Target, immunity protein 50 of a polymorphic toxin system from Actinomycetes: MKFIEIEEIDGGYFLDPRKYLQELKLIGPDLPPGARRFAQDADHYDFAASKCVKDLTLSSVSISGGNGSLSAEVEFAPNKFKHESGLSVRYWGLVNLMVEVSPEAGGSGVRSETVRLGDVQLDEILPHESGCAHEIAFTGGVIRIVSADLVAEWRLAGE

Starting binder, a nanobody (VHH): EVQLVESGGGLVQAGGSLRLSCAASGFTVEKYAMGWYRQAPGKQRVVVASIDVDGITLYSNSVKGRFTISRDNAKNTVYLQMNSLKPEDTAVYYCAKGRSNLLSMGESDLAYWGQGTQVTVSS

Here is the predicted structure of the unmutated complex.
Amino acid sequence: MKFIEIEEIDGGYFLDPRKYLQELKLIGPDLPPGARRFAQDADHYDFAASKCVKDLTLSSVSISGGNGSLSAEVEFAPNKFKHESGLSVRYWGLVNLMVEVSPEAGGSGVRSETVRLGDVQLDEILPHESGCAHEIAFTGGVIRIVSADLVAEWRLAGE
Amino acid sequence: EVQLVESGGGLVQAGGSLRLSCAASGFTVEKYAMGWYRQAPGKQRVVVASIDVDGITLYSNSVKGRFTISRDNAKNTVYLQMNSLKPEDTAVYYCAKGRSNLLSMGESDLAYWGQGTQVTVSS
Repeated sequence: MKFIEIEEIDGGYFLDPRKYLQELKLIGPDLPPGARRFAQDADHYDFAASKCVKDLTLSSVSISGGNGSLSAEVEFAPNKFKHESGLSVRYWGLVNLMVEVSPEAGGSGVRSETVRLGDVQLDEILPHESGCAHEIAFTGGVIRIVSADLVAEWRLAGE
Repeated sequence: EVQLVESGGGLVQAGGSLRLSCAASGFTVEKYAMGWYRQAPGKQRVVVASIDVDGITLYSNSVKGRFTISRDNAKNTVYLQMNSLKPEDTAVYYCAKGRSNLLSMGESDLAYWGQGTQVTVSS
């Protein structure tokens, strides 16, 4: 994260999007239209809102290379007590995709099933020379995507 | 060692009130989101109320307007004021500590749970 603060503290984490929210006011016009709409949505950083990304879980990541262009789709499952629907984010003009899972998030460490991304904490969308860069921090890892643009759609659970 | 000790449960008639307390030790409640959850017999544990470090709250629809979560940072204690109690509020109530300062609704975003206190609402 460049502006969102994630600080490990005794017994947990301190998470602060406020520097990013101030920066977003300045860089918003430089974001591609889909990324701008998603980042600037009033509910996105309202942690009590059903359309806030915090507490989503990852369902799938897919990559498609049809017609000579590279795209990705990231599907998120809703939190039963917060979200009314899941979230689909589609990226086109894909330049980079990285998924990193932290070994410590998996717990005792003997079995591969103990290594998990966990819940979405915060995300950050910044302008990039190729379009936009999207970094998504989870309790157990990170996803980073660089693409020309993205579109985010909240979809009913199980769809 | 992190510990959460719930108290204040009991038997009450419908329409009555109870105040639950959650005494915390081993961490400072001021730095973390805190919440109340409940588990009725044969049901899964569900969120009742959550509060973040800035005092922003979230309530389940079934308790809005009847229950109030609050925090006393000087006493390192979280409260749940329960008014207009109904038989369907009968459950074991648990206090929970979040991993962060933000409202915590995800299971992996909750770090510790108390042992629970029984609330029984008779008709």

The site includes the target's Ile9 to Leu15 stretch, loops carrying Phe47 and Phe81, and the charged Lys54, Asp55 and Asp119. The nanobody meets it mainly through CDR3, with CDR1 beside target Ile9 and framework Val46 and Val47 against target Phe81. Numbering runs sequentially along each chain, without an antibody scheme. All structures and binding outcomes here are computed, not measured. Each variant is compared with the parent sequence, the best design up to that point.

What does L103F do in CDR3?

Prediction: It makes a much poorer predicted binder. The binder's Leu103 rests against target Phe47 and Ala48, and its backbone hydrogen-bonds to target Lys54. With phenylalanine, the complex cannot be modelled reliably, which suggests too little room for a rigid ring.

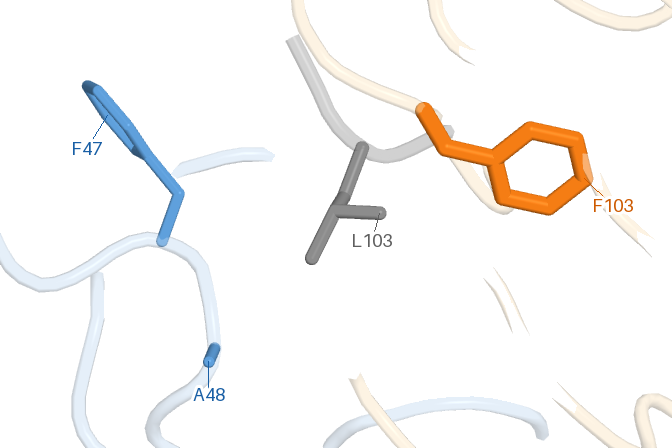
L103F beside target Phe47 and Ala48, with the old side chain gray, the new one orange and target residues blue. Here and below, any dashes link polar atoms that lie close in one sampled model; a bond that most other predictions lack is treated as absent in the text.

How does N101F, in the same loop, fare?

Prediction: This variant is a far poorer predicted binder. The binder's Asn101 lies against target Phe14 and Leu15 and hydrogen-bonds to the Leu15 backbone. Phenylalanine adds bulk and removes the polar amide, either of which may explain why no dependable placement emerges.

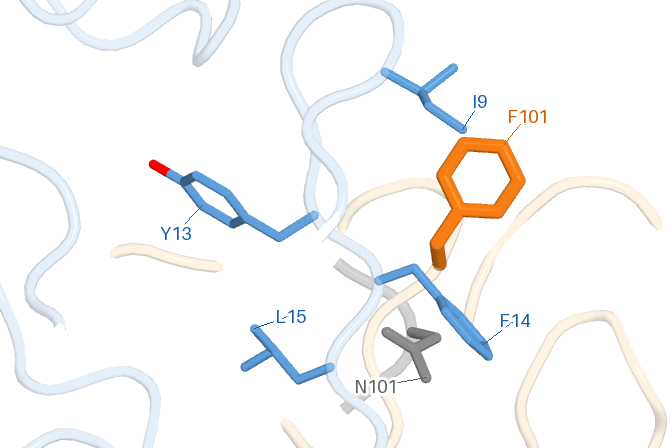
N101F with target Ile9, Tyr13, Phe14 and Leu15.

What about N101W?

Prediction: Tryptophan also gives a much poorer predicted binder, with an uncertain position on the target. Its ring can donate a hydrogen bond, but is probably too large to approach the target's Leu15 backbone as asparagine does.

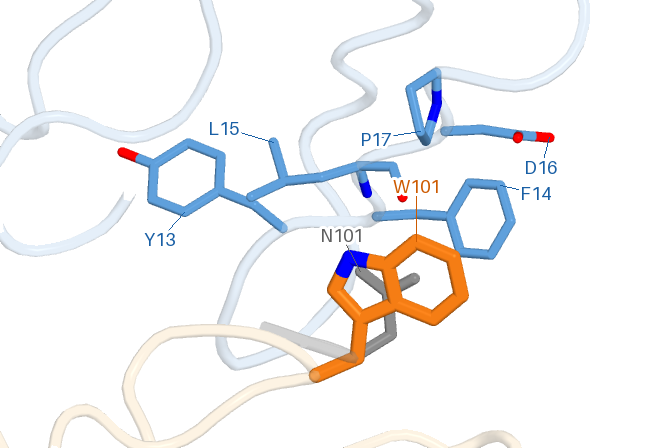
N101W laid onto the parent's pose, with target Tyr13 through Pro17.

What follows from A111D, late in CDR3?

Prediction: The result is a better predicted binder, and A111D joins the parent sequence. The binder's Ala111 has no consistent contact, while Asp111 just grazes target Gly11, Gly109 and Val110. A carboxylate may suit this edge of the interface, but such light contacts do not explain the gain.

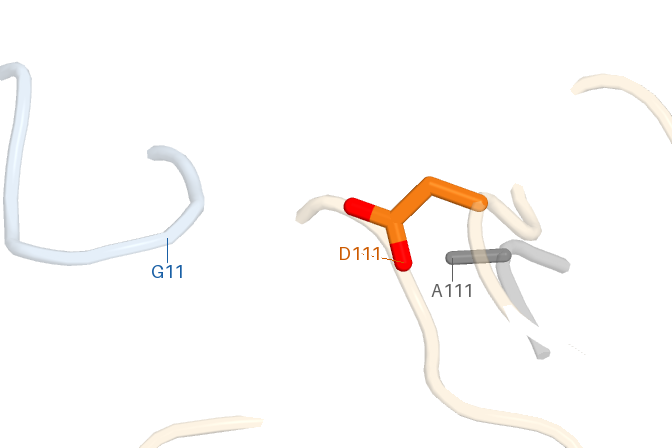
A111D near target Gly11.

How does S104Y in CDR3 compare?

Prediction: It is a far poorer predicted binder. The binder's Ser104 only brushes target Lys54 and Asp55, yet tyrosine leaves no reliable model of the complex. A small residue with little contact may still occupy a tight space.

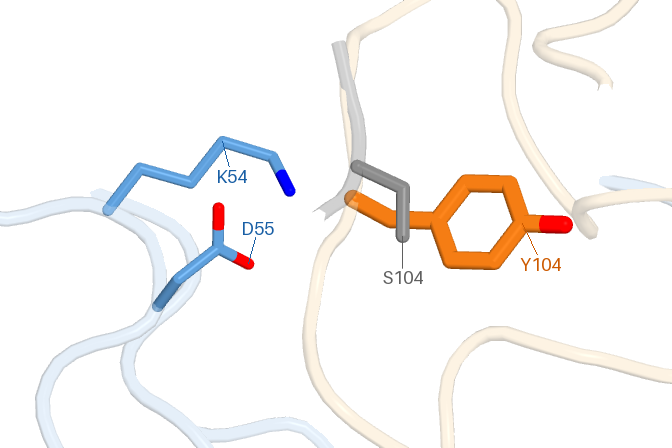
S104Y with target Lys54 and Asp55.

What happens with Y32L in CDR1?

Prediction: Leucine makes a better predicted binder and is carried forward with A111D. The binder's Tyr32 touches target Ile9, Gly11 and Gly12 and hydrogen-bonds to the Asp10 and Gly12 backbones. Leu32 keeps only the Gly11 contact, but binder Lys97 now settles against target Gly11, and binder Met105 against target Phe81. The smaller side chain may let CDR3 seat more closely, outweighing the lost bonds.

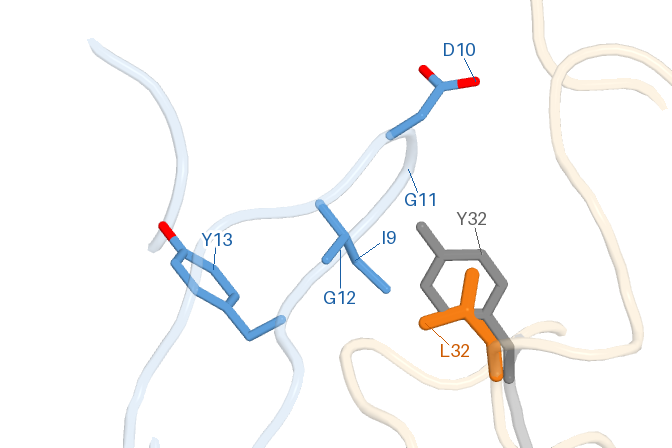
Y32L with target Ile9 through Tyr13.

What is the effect of N101I?

Prediction: A much poorer predicted binder results, with no trustworthy placement. In the parent, Asn101 pairs backbone to backbone with target Tyr13, besides its contacts with Phe14 and Leu15. Isoleucine is close in size, but its branched, nonpolar side chain cannot hydrogen-bond, so bulk alone seems not to be the issue here.

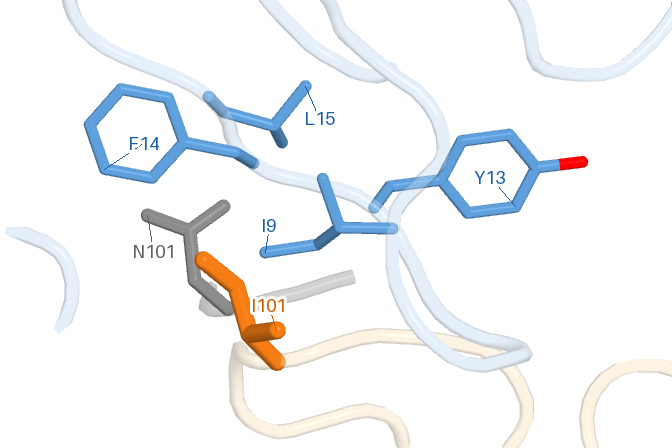
N101I with target Ile9, Tyr13, Phe14 and Leu15.

Where does Y59L, in CDR2, leave the design?

Prediction: Predicted binding is about the same, and the parent sequence stays. Neither residue holds a contact with the target. Binder Ser60 loses its contact with target Phe81, and binder Ser100 with target Leu15, at no evident cost.

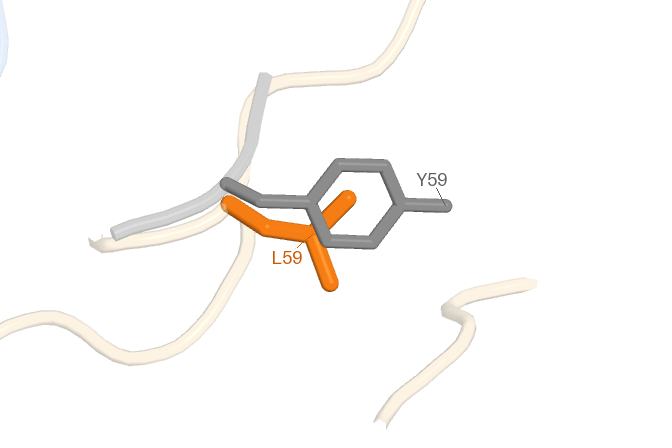
Y59L, with no target residue close enough to draw.

How does N101Y turn out?

Prediction: It yields a far poorer predicted binder that cannot be placed with confidence. Tyrosine's hydroxyl sits beyond a large ring, probably too far out to replace the bond from binder Asn101 to the target's Leu15 backbone.

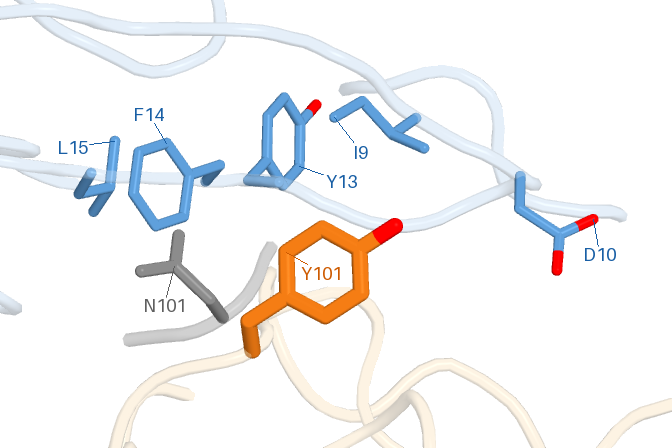
N101Y with target Ile9, Asp10 and Tyr13 through Leu15.

And L102F, one residue along?

Prediction: This is a much poorer predicted binder. The binder's Leu102 nestles among target Leu15, Phe47, Lys54 and Leu122, a largely hydrophobic pocket. Phenylalanine is hydrophobic too, yet gives no convincing complex, so the pocket appears to select for shape as well.

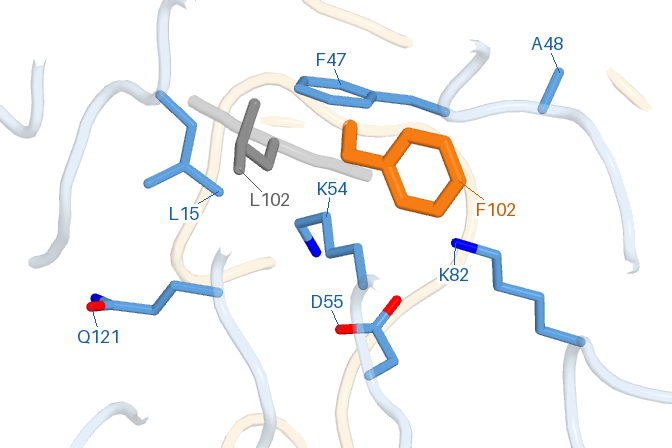
L102F with nearby target residues including Leu15, Phe47 and Lys54.

What does the CDR3 pair G106L/D111T do?

Prediction: Together the mutations make a poorer predicted binder. The backbone of binder Gly106 hydrogen-bonds to target Asp55, whereas Leu106 merely skims target Asn79 and Phe81. Thr111 gives up the faint contact with target Gly11. Binder Val46 and Lys97 also stop packing against target Phe81 and Gly11, respectively, and binder Ser108 loses its bond to the target's Asp119 backbone. The cost cannot be assigned to either mutation alone.

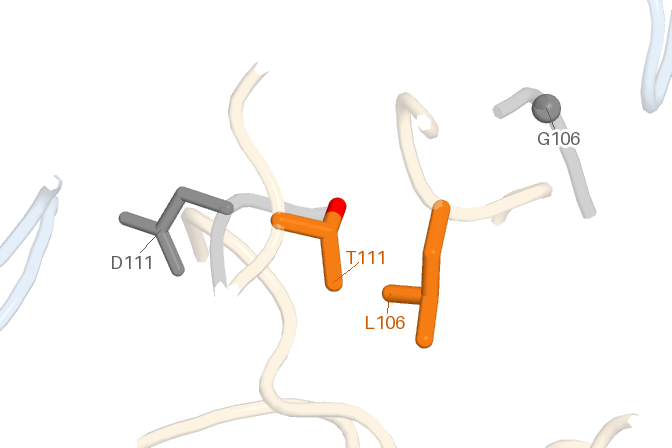
G106L/D111T, with the old binder laid onto the new pose and no target residue close enough to draw.

What comes of N101Q?

Prediction: Glutamine gives a poorer predicted binder, though the drop is smaller than with the rings or isoleucine. It retains the contacts with target Phe14 and Leu15, including the hydrogen bond, but loses the backbone pairing with Tyr13. Bonds from binder Leu103 to target Lys54 and from binder Ser108 to the target's Asp119 backbone also go, although Ser108 now leans on Asp119. The amide seems to suit the site, while the extra methylene may displace the loop.

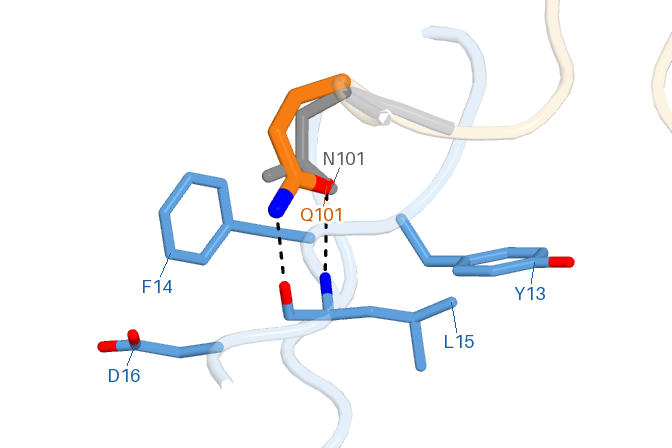
N101Q with target Tyr13 through Asp16.

How does G106Q fare?

Prediction: The variant is a far poorer predicted binder. In place of glycine's backbone bond to target Asp55, Gln106 bonds to that residue's backbone and lies against target Asn79 and Asp119. Binder Met105 loses its contact with target Lys82. These changes hardly explain so large a drop. The loop may need glycine's flexibility, which would also fit G106L/D111T.

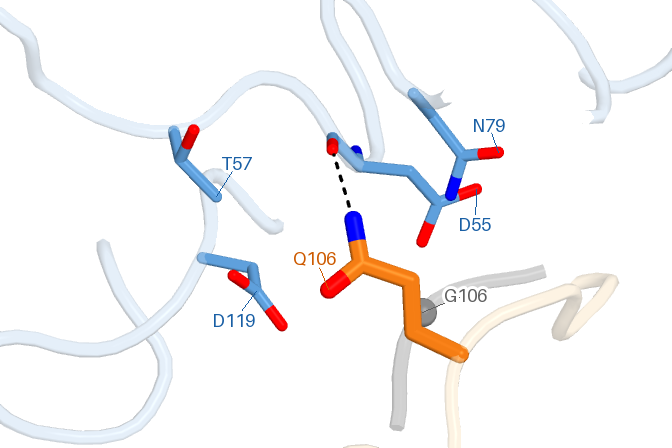
G106Q with target Asp55, Thr57, Asn79 and Asp119.

What happens with L102Y?

Prediction: It produces a much poorer predicted binder, with no reliable arrangement on the target. Like phenylalanine, tyrosine probably fits badly where leucine sits among target Leu15, Phe47, Lys54 and Leu122, and its hydroxyl would be costly to bury.

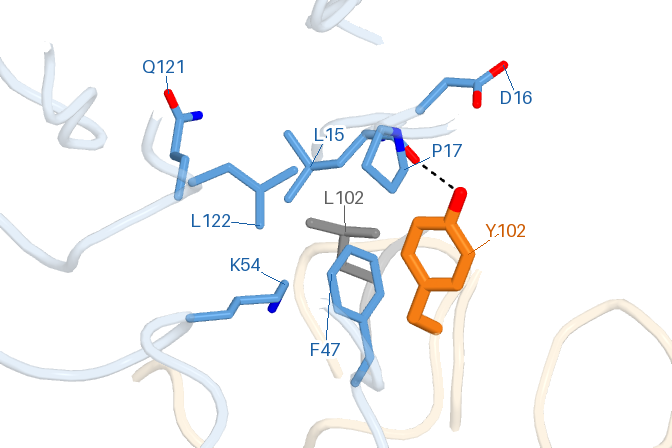
L102Y with nearby target residues including Leu15, Phe47, Lys54 and Leu122.

What about V29F/L110Y, in CDR1 and CDR3?

Prediction: The pair makes a better predicted binder, and both mutations enter the parent sequence. Neither position is in stable contact with the target before or after. Binder Thr28, however, gains hydrogen bonds to the target's Asp10 backbone, and binder Lys31 comes to rest on target Phe14. In CDR3, Lys97 and Ser100 lose packing against target Gly11 and Tyr13, and Leu103 loses its bond to target Lys54. The larger side chains may reposition the loops indirectly, but their separate effects are unknown.

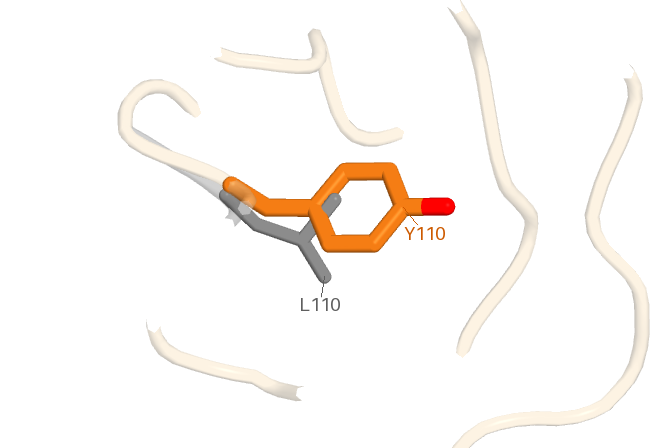
L110Y, with no target residue close enough to draw.

How does N101Y behave in this new parent sequence?

Prediction: It is again a far poorer predicted binder, lacking a dependable placement. The parent's Asn101 still engages target Tyr13, Phe14 and Leu15, and the added CDR1 contacts apparently cannot make up for replacing it.

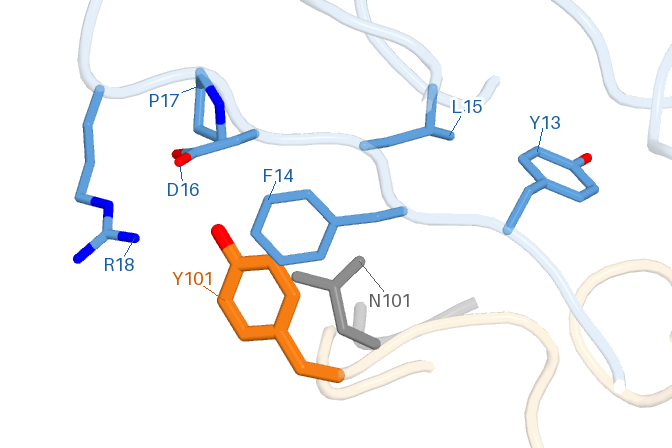
N101Y with target Tyr13 through Arg18.

What does L58Y do in CDR2?

Prediction: A poorer predicted binder results. The binder's Leu58 sits against target Ala48 and Lys82, while Tyr58 instead contacts target Phe81 and bonds to its backbone. Binder Ser60 and Met105 lose their own Phe81 contacts, suggesting that the ring displaces them. At target Thr139, binder Arg99 gains packing and binder Asp109 a hydrogen bond, while binder Ser108 loses packing.

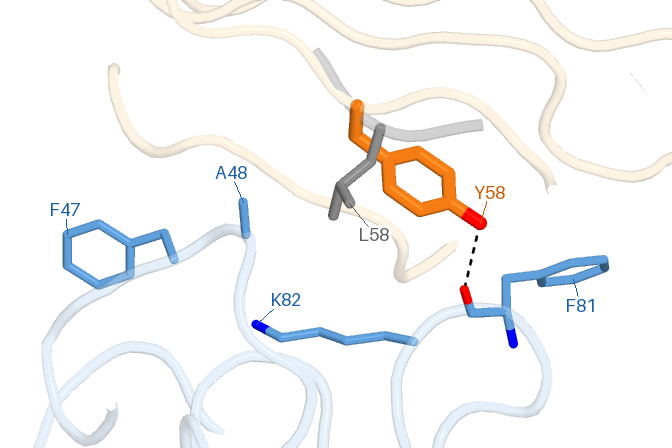
L58Y with target Phe47, Ala48, Phe81 and Lys82.

How does E107D in CDR3 compare?

Prediction: It is a comparable predicted binder, so the parent sequence stays. Both acidic side chains only graze target Asp119. Binder Ser108 exchanges its bonds to Asp119 for packing and a bond through its own backbone, and binder Ser100 loses contact with target Leu15. These shifts appear to balance out.

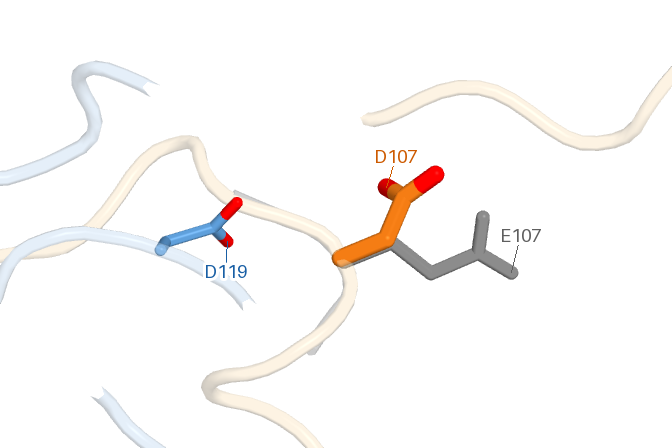
E107D near target Asp119.

The best design overall carries V29F/Y32L/L110Y/A111D and is a much better predicted binder than the start, with a confidently modelled interface. Its sequence is: EVQLVESGGGLVQAGGSLRLSCAASGFTFEKLAMGWYRQAPGKQRVVVASIDVDGITLYSNSVKGRFTISRDNAKNTVYLQMNSLKPEDTAVYYCAKGRSNLLSMGESDYDYWGQGTQVTVSS

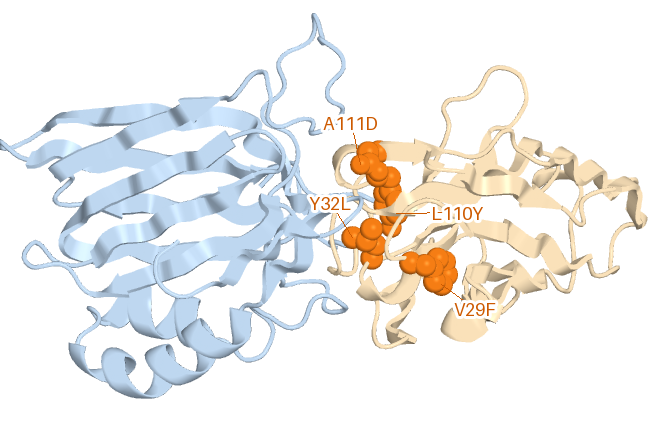
The final complex, with the target pale blue, the binder pale orange and side chains that differ from the start as orange spheres.

What does this target want from a binder?

The predictions favor a closely fitted CDR3. Asn101 offers a short amide to the target's Tyr13 to Leu15 strand, Leu102 fills the hydrophobic pocket, and Leu103 covers target Phe47 and Ala48. Small residues are favored at binder positions 104 and 106. In the best design, binder Ser108 also hydrogen-bonds to target Asp119 and Thr139, and binder Asp109 forms a salt bridge with target Lys54, though neither position is varied.

Around that core, binder Val46, Val47, Ser60 and Met105 gather at target Phe81, while CDR1 bonds to the target's Asp10 backbone through Thr28 and pairs with target Glu7 through Lys31. The predictions prefer leucine to tyrosine at binder positions 32 and 58, aspartate to alanine at 111, and Phe29 with Tyr110 as a pair outside the contact surface. They argue against aromatic rings at positions 101 to 104, against lengthening or removing the Asn101 amide, and against a long side chain in place of Gly106.